# Fitting a minibinder to Cmr5

The binder covers a mostly helical surface on the CRISPR type III-B/RAMP module-associated protein Cmr5. Three stretches of the target meet here: the N-terminus, the end of a helix further along the chain, and a helix near the C-terminus that mixes hydrophobic and charged side chains.

Target sequence: MKNLDKLCAKYGYEFAEKVSQAFNSDAKKAESLLTKALGVLQEQGLYAFALFCESRGSAESNGAKKITEITTKLLNELNLISNTNNTDLLEEIRKDNGLASRLEDLILAIQMLEKSLIYARYHAKALSKSS

The starting minibinder has 68 residues and meets this surface with an N-terminal loop and two helices.

Starting sequence: QYFRLSQAQYDELLDKVAARVEALEANGGNDPEQRQLLRYLFDFLERNAPYMSPAAVRRYEELLRRFQ

In silico complex, binder last:
């Protein structure tokens, strides 16, 4: 098993960096979207989080796509979802024997993603102070 | 308000955590991979204790004591 704390730090940095880039290096907008997504994860769980990201329109769409991409990478590196070229995160959660039906794996996914997003908010806040 | 499980799901999670604690004890407590995973599961249970039955909370507390 990989070092989980190190993975949370790695993906937290990647969330902040890539989401900021999707907002043309506007770290304040990245922090805002990451905060909303984290709130959905914490209040409603993993599937709602994934659906929230898929539902973002216009100004937030590119940032939310990065959140989905990086979430998929994190969960795949943990061997919690299947690694395919066309990974559909919503399907990987809801399918038969998917993440939503594997309770221990689901809780690990939520905990790892939450910690990563918390780090991402701190990174994005630090980036916005530099500007 | 945080994401919640049903009481049956909290009991199922506690069953899985109990099995991992037992396996850790059988391995002399020196399995860093199991300890790392258990730490994440115990962090979740700690935050969810207000939503668990008193019996589930007592079970969580006993498992935590054995883990530490």
């Amino acid at each position: 098993m990989k070092n989980l704390d190190k993975l949370c730090a790695k993906y937290g940095y990647e969330f902040a960096e890539k989401v900021s880039q999707a907002f043309n290096s506007d770290a304040k907008k990245a922090e805002s979207l990451l905060t909303k997504a984290l709130g959905v994860l914490q209040e409603q769980g993993l599937y709602a989080f994934a659906l929230f990201c898929e539902s973002r329109g216009s100004a937030e769409s590119n940032g939310a796509k990065k959140i989905t991409e990086i979430t998929t990478k994190l969960l795949n590196e943990l061997n919690l979802i299947s690694n395919t070229n066309n990974t559909d995160l919503l399907e990987e959660i809801r399918k038969d024997n998917g993440l939503a039906s594997r309770l221990e794996d689901l809780i690990l996914a939520i905990q790892m993603l939450e910690k990563s997003l918390i780090y991402a908010r701190y990174h994005a806040k630090a980036l916005s102070k530099s500007s | 308000q945080y994401f919640r499980l049903s009481q049956a799901q909290y009991d199922e999670l506690l069953d899985k955590v109990a099995a991992r604690v037992e396996a850790l004890e059988a391995n002399g407590g020196n399995d860093p991979e199991q300890r790392q995973l258990l730490r994440y599961l115990f962090d979740f249970l700690e935050r969810n204790a207000p939503y668990m039955s008193p019996a589930a909370v007592r079970r969580y507390e006993e498992l935590l004591r054995r883990f530490q």

All structures and outcomes here are computed, not measured, with each effect resting on a model's assessment of a predicted interface. Every design adds binder mutations to the incumbent, the best binder so far.

## 1. Y40H

Problem: If Y40H is the only difference from the starting binder, does predicted binding remain the same?

Solution: No, it is predicted to decrease sharply. Binder Y40, on helix 2, bridges two target helices, touching L4, C8, L108, Q111, M112 and K115 and hydrogen bonding to D5. Histidine manages only contact with target M112 and a backbone hydrogen bond to Q111. Its smaller, more polar ring probably fills the space poorly.

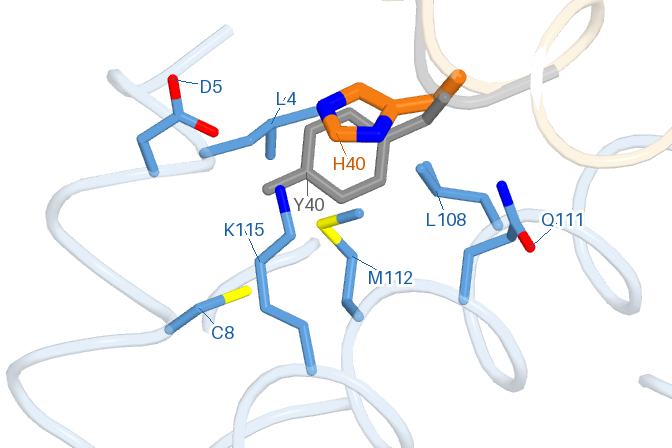
Y40H is shown with the old side chain in gray, the new one in orange, and target residues including L4, D5, Q111 and M112 in blue. These views use one predicted model apiece and draw its polar contacts as dashes; the text goes by what most predictions agree on, which may be fewer bonds.

## 2. Y40M

Problem: Is Y40M likely to make the binder stickier toward the target?

Solution: No, it is predicted to be far less sticky. Methionine reaches target L4, Q111 and M112 but misses D5, C8, L108 and K115. Nearby, binder Q36 lets go of target K2 and N3. Hydrophobicity alone seems insufficient, perhaps because a slender chain cannot cover what a broad ring does.

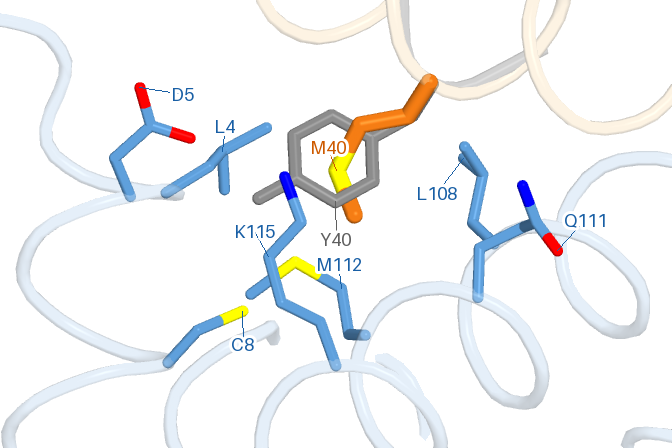
Y40M is shown among target residues including L4, C8, Q111 and M112.

## 3. L5Q

Problem: Is L5Q an upgrade?

Solution: No, it is a predicted downgrade. Binder L5, in the loop, rests against target L103 and I107, whereas glutamine finds no lasting partner. Binder F3 also loses its backbone hydrogen bond with target Q42 and its contact with I110. A polar amide likely suits this hydrophobic patch poorly and unsettles the loop.

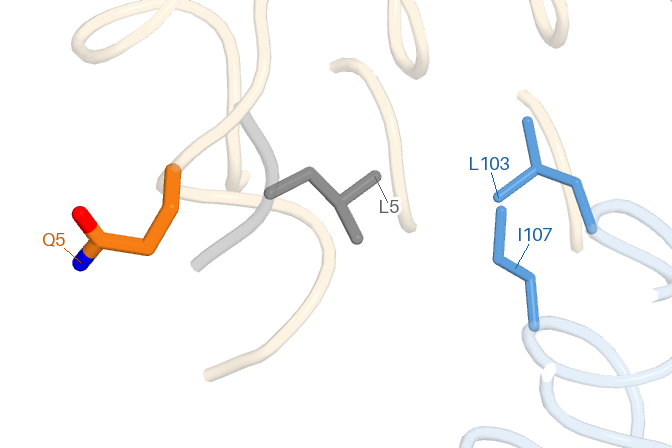
L5Q is shown beside target L103 and I107.

## 4. L41Y

Problem: Explain how L41Y changes binding to the target.

Solution: It boosts predicted binding. Binder L41, on helix 2, touches target E104 and I107. Tyrosine keeps both, extends to target L108 and hydrogen bonds to the backbone of E104. The gain plausibly comes from a larger packing surface with a polar anchor at its tip. This design becomes the incumbent, and L41Y carries forward.

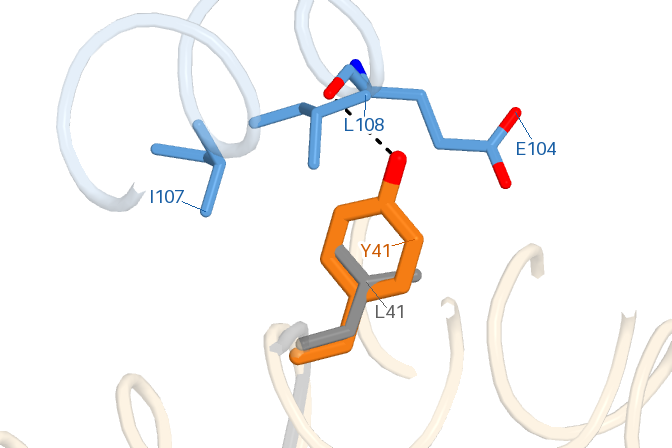
L41Y is shown with target E104, I107 and L108.

## 5. E33V and F44S

Problem: If E33V and F44S are the only differences from the incumbent, does binding remain the same?

Solution: No, predicted binding falls steeply. In the incumbent's helix 2, E33 touches target M1 and hydrogen bonds to its backbone, while F44 covers target I107 and Q111. The mutant cannot be placed reliably on the target, so its contacts are unknown. Trading a large ring for serine is a plausible cost, but neither mutation is tested alone.

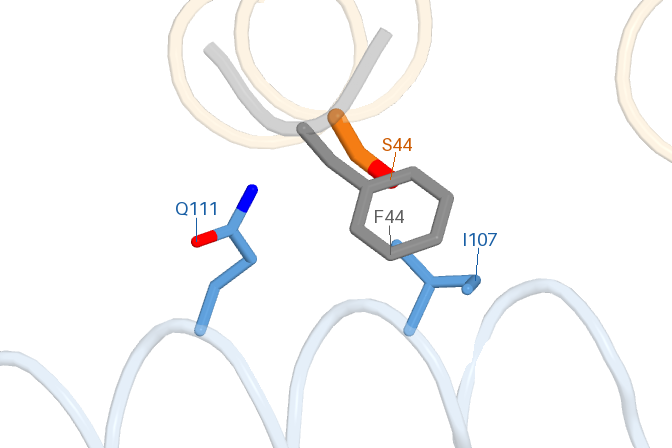
F44S is shown with target I107 and Q111.

## 6. R20K

Problem: Is R20K likely to make the binder stickier?

Solution: No, predicted binding is essentially unchanged. Binder R20, on helix 1, forms a salt bridge with target E104. Lysine preserves the bridge and also lies against that glutamate, although binder K16 loses contact with it. Either positive side chain appears to serve, and the incumbent keeps R20.

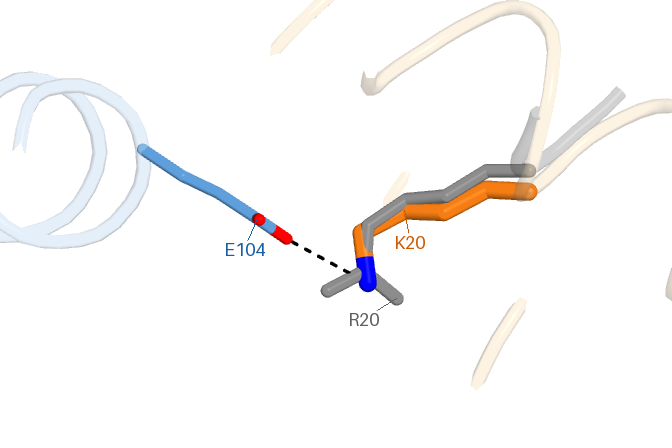
R20K is shown next to target E104.

## 7. L5F and R20V

Problem: Is the combination of L5F and R20V an upgrade?

Solution: No, it is a large predicted downgrade. Phenylalanine retains the loop's contacts with target L103 and I107 and adds L106, but binder F3 loses target I110 and a backbone hydrogen bond with E43. Valine removes the salt bridge to target E104, which now has the like-charged binder E12 close by. Loop displacement, charge repulsion or both could be responsible.

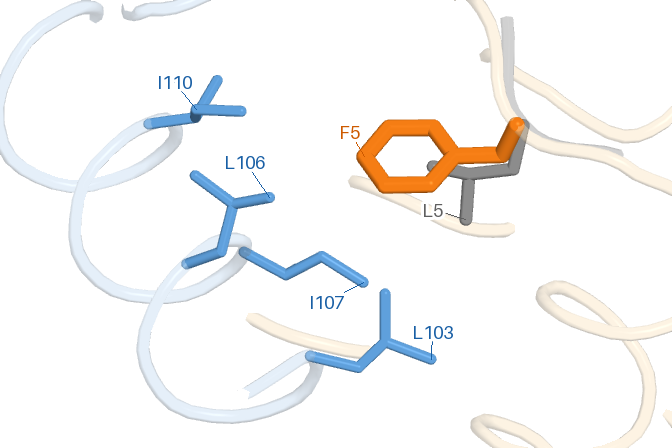
L5F is shown with target L103, L106, I107 and I110.

## 8. K16S and Y40K

Problem: Explain briefly how K16S and Y40K together change binding.

Solution: They erode predicted binding. On helix 1, serine still touches target E104, as binder K16 does. Lysine at binder position 40 forms a salt bridge with target D5 and keeps L4, L108 and Q111, but loses C8 and M112 and brings its charge near K115. The new bridge may not repay the lost ring, though a contribution from K16S cannot be excluded.

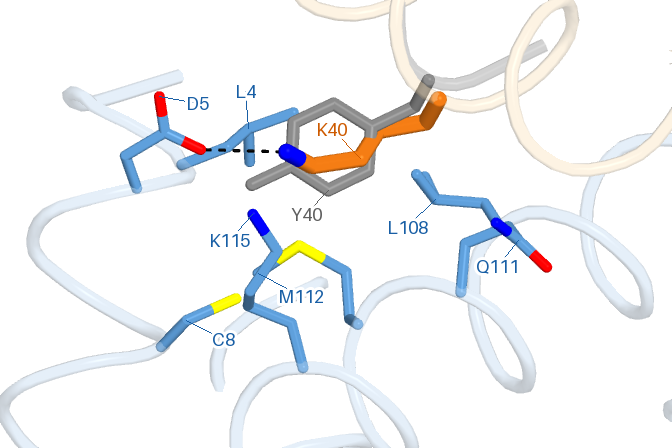
Y40K is shown among target residues including D5, C8, M112 and K115.

## 9. Q1H and Q36Y

Problem: With only Q1H and Q36Y separating a design from the incumbent, does binding stay the same?

Solution: No, it is predicted to decrease greatly. Binder position 1 only grazes target Q42 and E43 with either side chain. Binder Q36, on helix 2, lies against target N3 and L4 and hydrogen bonds to the backbone of K2 and L4, whereas tyrosine merely brushes this region. Binder Y40 also loses target C8. The contacts point toward a poor fit for the bulky ring at 36, without isolating it.

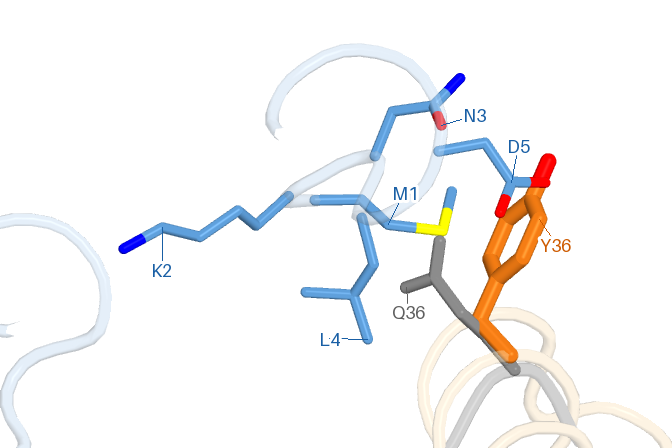
Q36Y is shown beside target M1, K2, N3, L4 and D5.

## 10. Y2P

Problem: Is Y2P likely to make the binder stickier toward Cmr5?

Solution: No, modelled binding stays about level. Binder Y2, in the loop, leans on target Q42, while proline only skims Q42 and E43. The ring's contact seems to contribute little, and the incumbent stands.

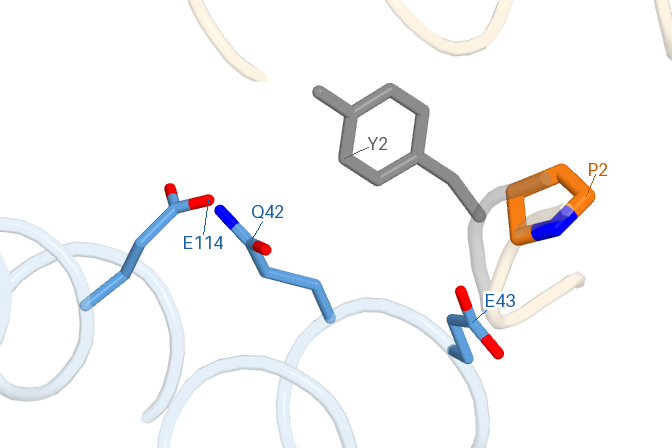
Y2P is shown with target Q42, E43 and E114.

## 11. Y40F

Problem: Is Y40F an upgrade?

Solution: No, the prediction is more of a sidegrade. Phenylalanine lacks the hydroxyl that bonds to target D5, yet keeps the packing against L4, C8, L108, Q111, M112 and K115. Set beside the histidine and methionine results, this suggests that the broad, hydrophobic ring matters more than the hydrogen bond. The incumbent keeps Y40.

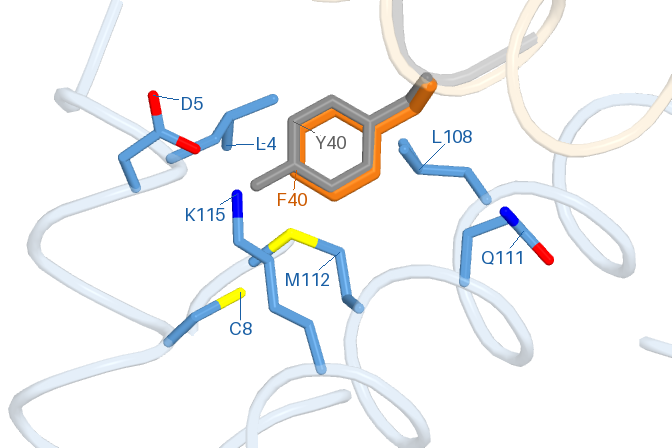
Y40F is shown among target residues including L4, D5, C8 and M112.

## 12. Y2W

Problem: Explain how Y2W changes binding.

Solution: It leaves predicted binding much as it is. Tryptophan rests on target Q42 just as tyrosine does, and its extra surface finds no new partner. As with proline, this loop position appears tolerant. The mutation is not kept.

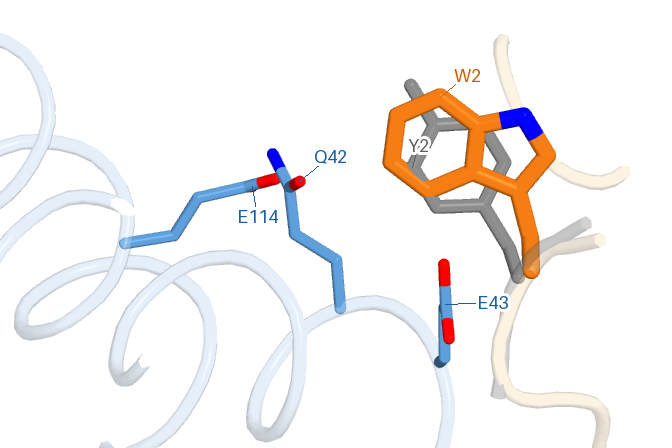
Y2W is shown with target Q42, E43 and E114.

## 13. Q36N

Problem: If Q36N is the only difference from the incumbent, does binding remain the same?

Solution: Yes, it is predicted to remain about the same. The shorter amide gives up target K2 and N3, but keeps its packing and backbone hydrogen bond with L4 and gains a hydrogen bond to D5. Binder L37 picks up target L4, while binder Y40 loses target L108. These exchanges seem to balance, and Q36 stays.

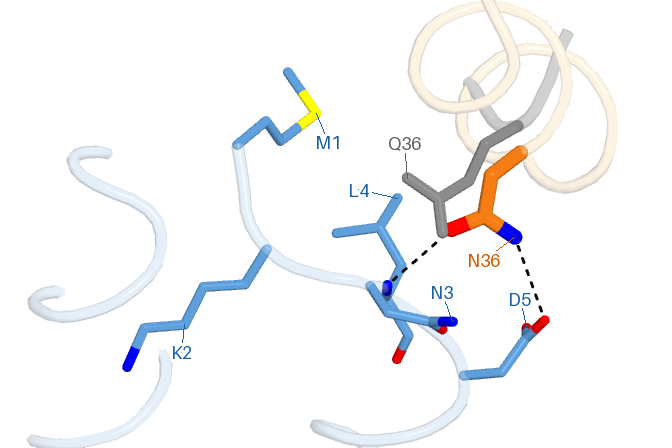
Q36N is shown beside target M1, K2, N3, L4 and D5.

## 14. R47T

Problem: Is R47T likely to make the binder stickier?

Solution: No, it is expected to be about as sticky as before. Binder R47, on helix 2, forms a salt bridge with target E114, and threonine makes no persistent contact. The bridge appears dispensable, perhaps because water solvates these charges about as well as they stabilize each other. The incumbent keeps R47.

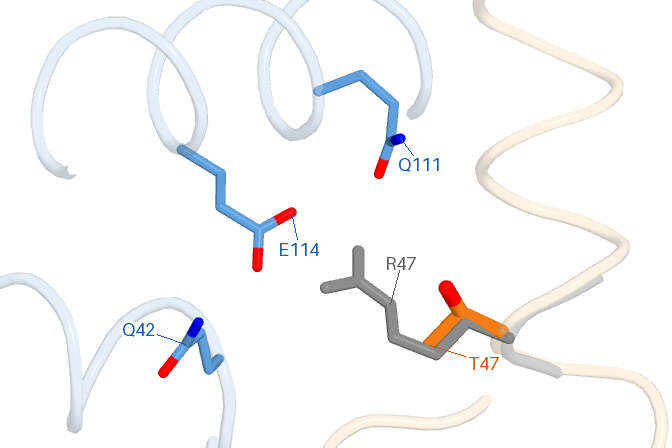
R47T is shown with target Q42, Q111 and E114.

## 15. P32A and Y40F

Problem: Is P32A together with Y40F an upgrade?

Solution: No, it is a predicted sidegrade. Binder P32, on helix 2, has no stable target contact, and alanine only just reaches target M1. Phenylalanine again preserves the ring's packing without bonding to target D5, while binder E33 loses its hydrogen bond to target M1. Since Y40F alone is neutral, P32A seems to add little. Neither carries forward.

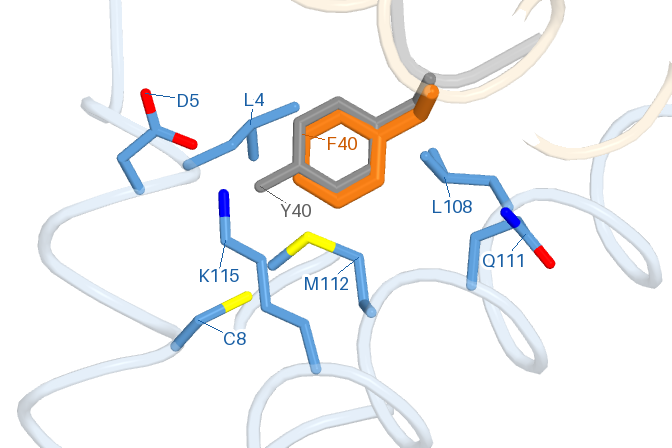
Y40F is shown with target residues including L4, D5, L108 and K115.

## 16. F3D

Problem: Explain briefly how F3D changes binding to the target.

Solution: It erodes predicted binding. Binder F3 pairs its backbone with those of target Q42 and E43 and nestles against Q44, G45 and I110. Aspartate loses the pairing and makes only glancing contact, and binder Y2 slips off target Q42. The hydrophobic ring probably holds the loop in register in a way that a short, charged side chain cannot.

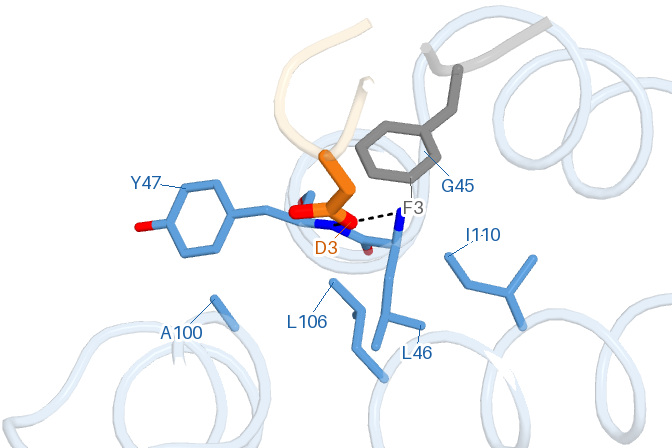
F3D is shown with the old binder laid onto the new pose, near target G45, L46, Y47, A100, L106 and I110.

## 17. E33L and N48H

Problem: If E33L and N48H are the only differences from the incumbent, does binding remain the same?

Solution: No, it is predicted to increase. Leucine gives up binder E33's hydrogen bond to the backbone of target M1 but packs against both M1 and L4. Binder L37 also gains target L4, although binder L5 loses target I107. Further along helix 2, position 48 makes no sustained contact before or after. Better hydrophobic cover of the target's N-terminus is a reasonable explanation, but neither mutation is isolated. Both enter the new incumbent.

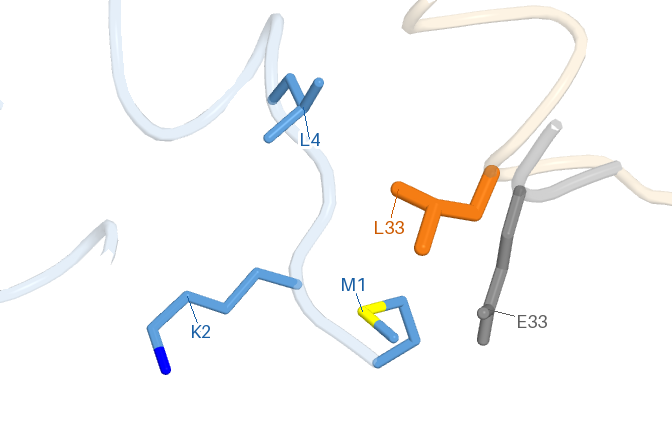
E33L is shown beside target M1, K2 and L4.

## What this target wants from a binder

The best design overall is design 17, which carries E33L, L41Y and N48H. It is predicted to bind far better than the starting binder, with a confidently modelled interface.

Final sequence: QYFRLSQAQYDELLDKVAARVEALEANGGNDPLQRQLLRYYFDFLERHAPYMSPAAVRRYEELLRRFQ

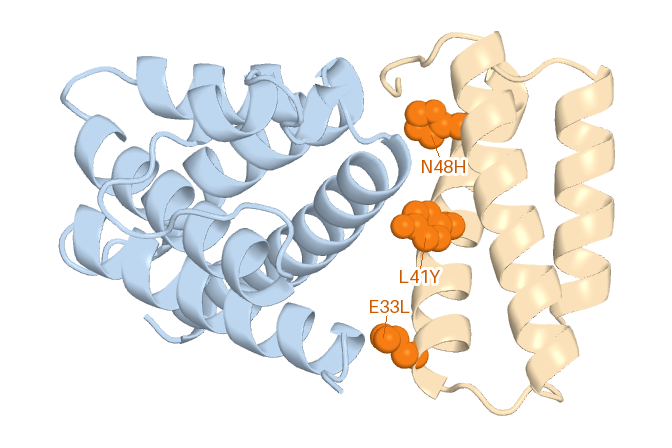
The final complex is shown with the target in pale blue, the binder in pale orange, and the side chains changed by E33L, L41Y and N48H as orange spheres.

The predictions favor an aromatic core on binder helix 2. Position 40 suits tyrosine or phenylalanine, spanning from target L4 and C8 to M112 and K115. Position 41 favors tyrosine over leucine, reaching target L108 and the E104 backbone. Facing the target's N-terminus, either amide serves at binder position 36, and leucine at 33 is favored in company with H48.

In the binder's loop, the predictions favor F3 against target I110 and a hydrophobic L5 against target L103. Keeping binder F44 and a positive charge at 20, opposite target E104, is prudent, although each is removed only in a double mutant. Binder positions 2 and 47 tolerate the replacements tried.

The predictions disfavor histidine or methionine at binder position 40, aspartate at 3 and glutamine at 5. Lysine at 40, tyrosine at 36 and phenylalanine at 5 also warrant caution, though that evidence comes only from paired mutations.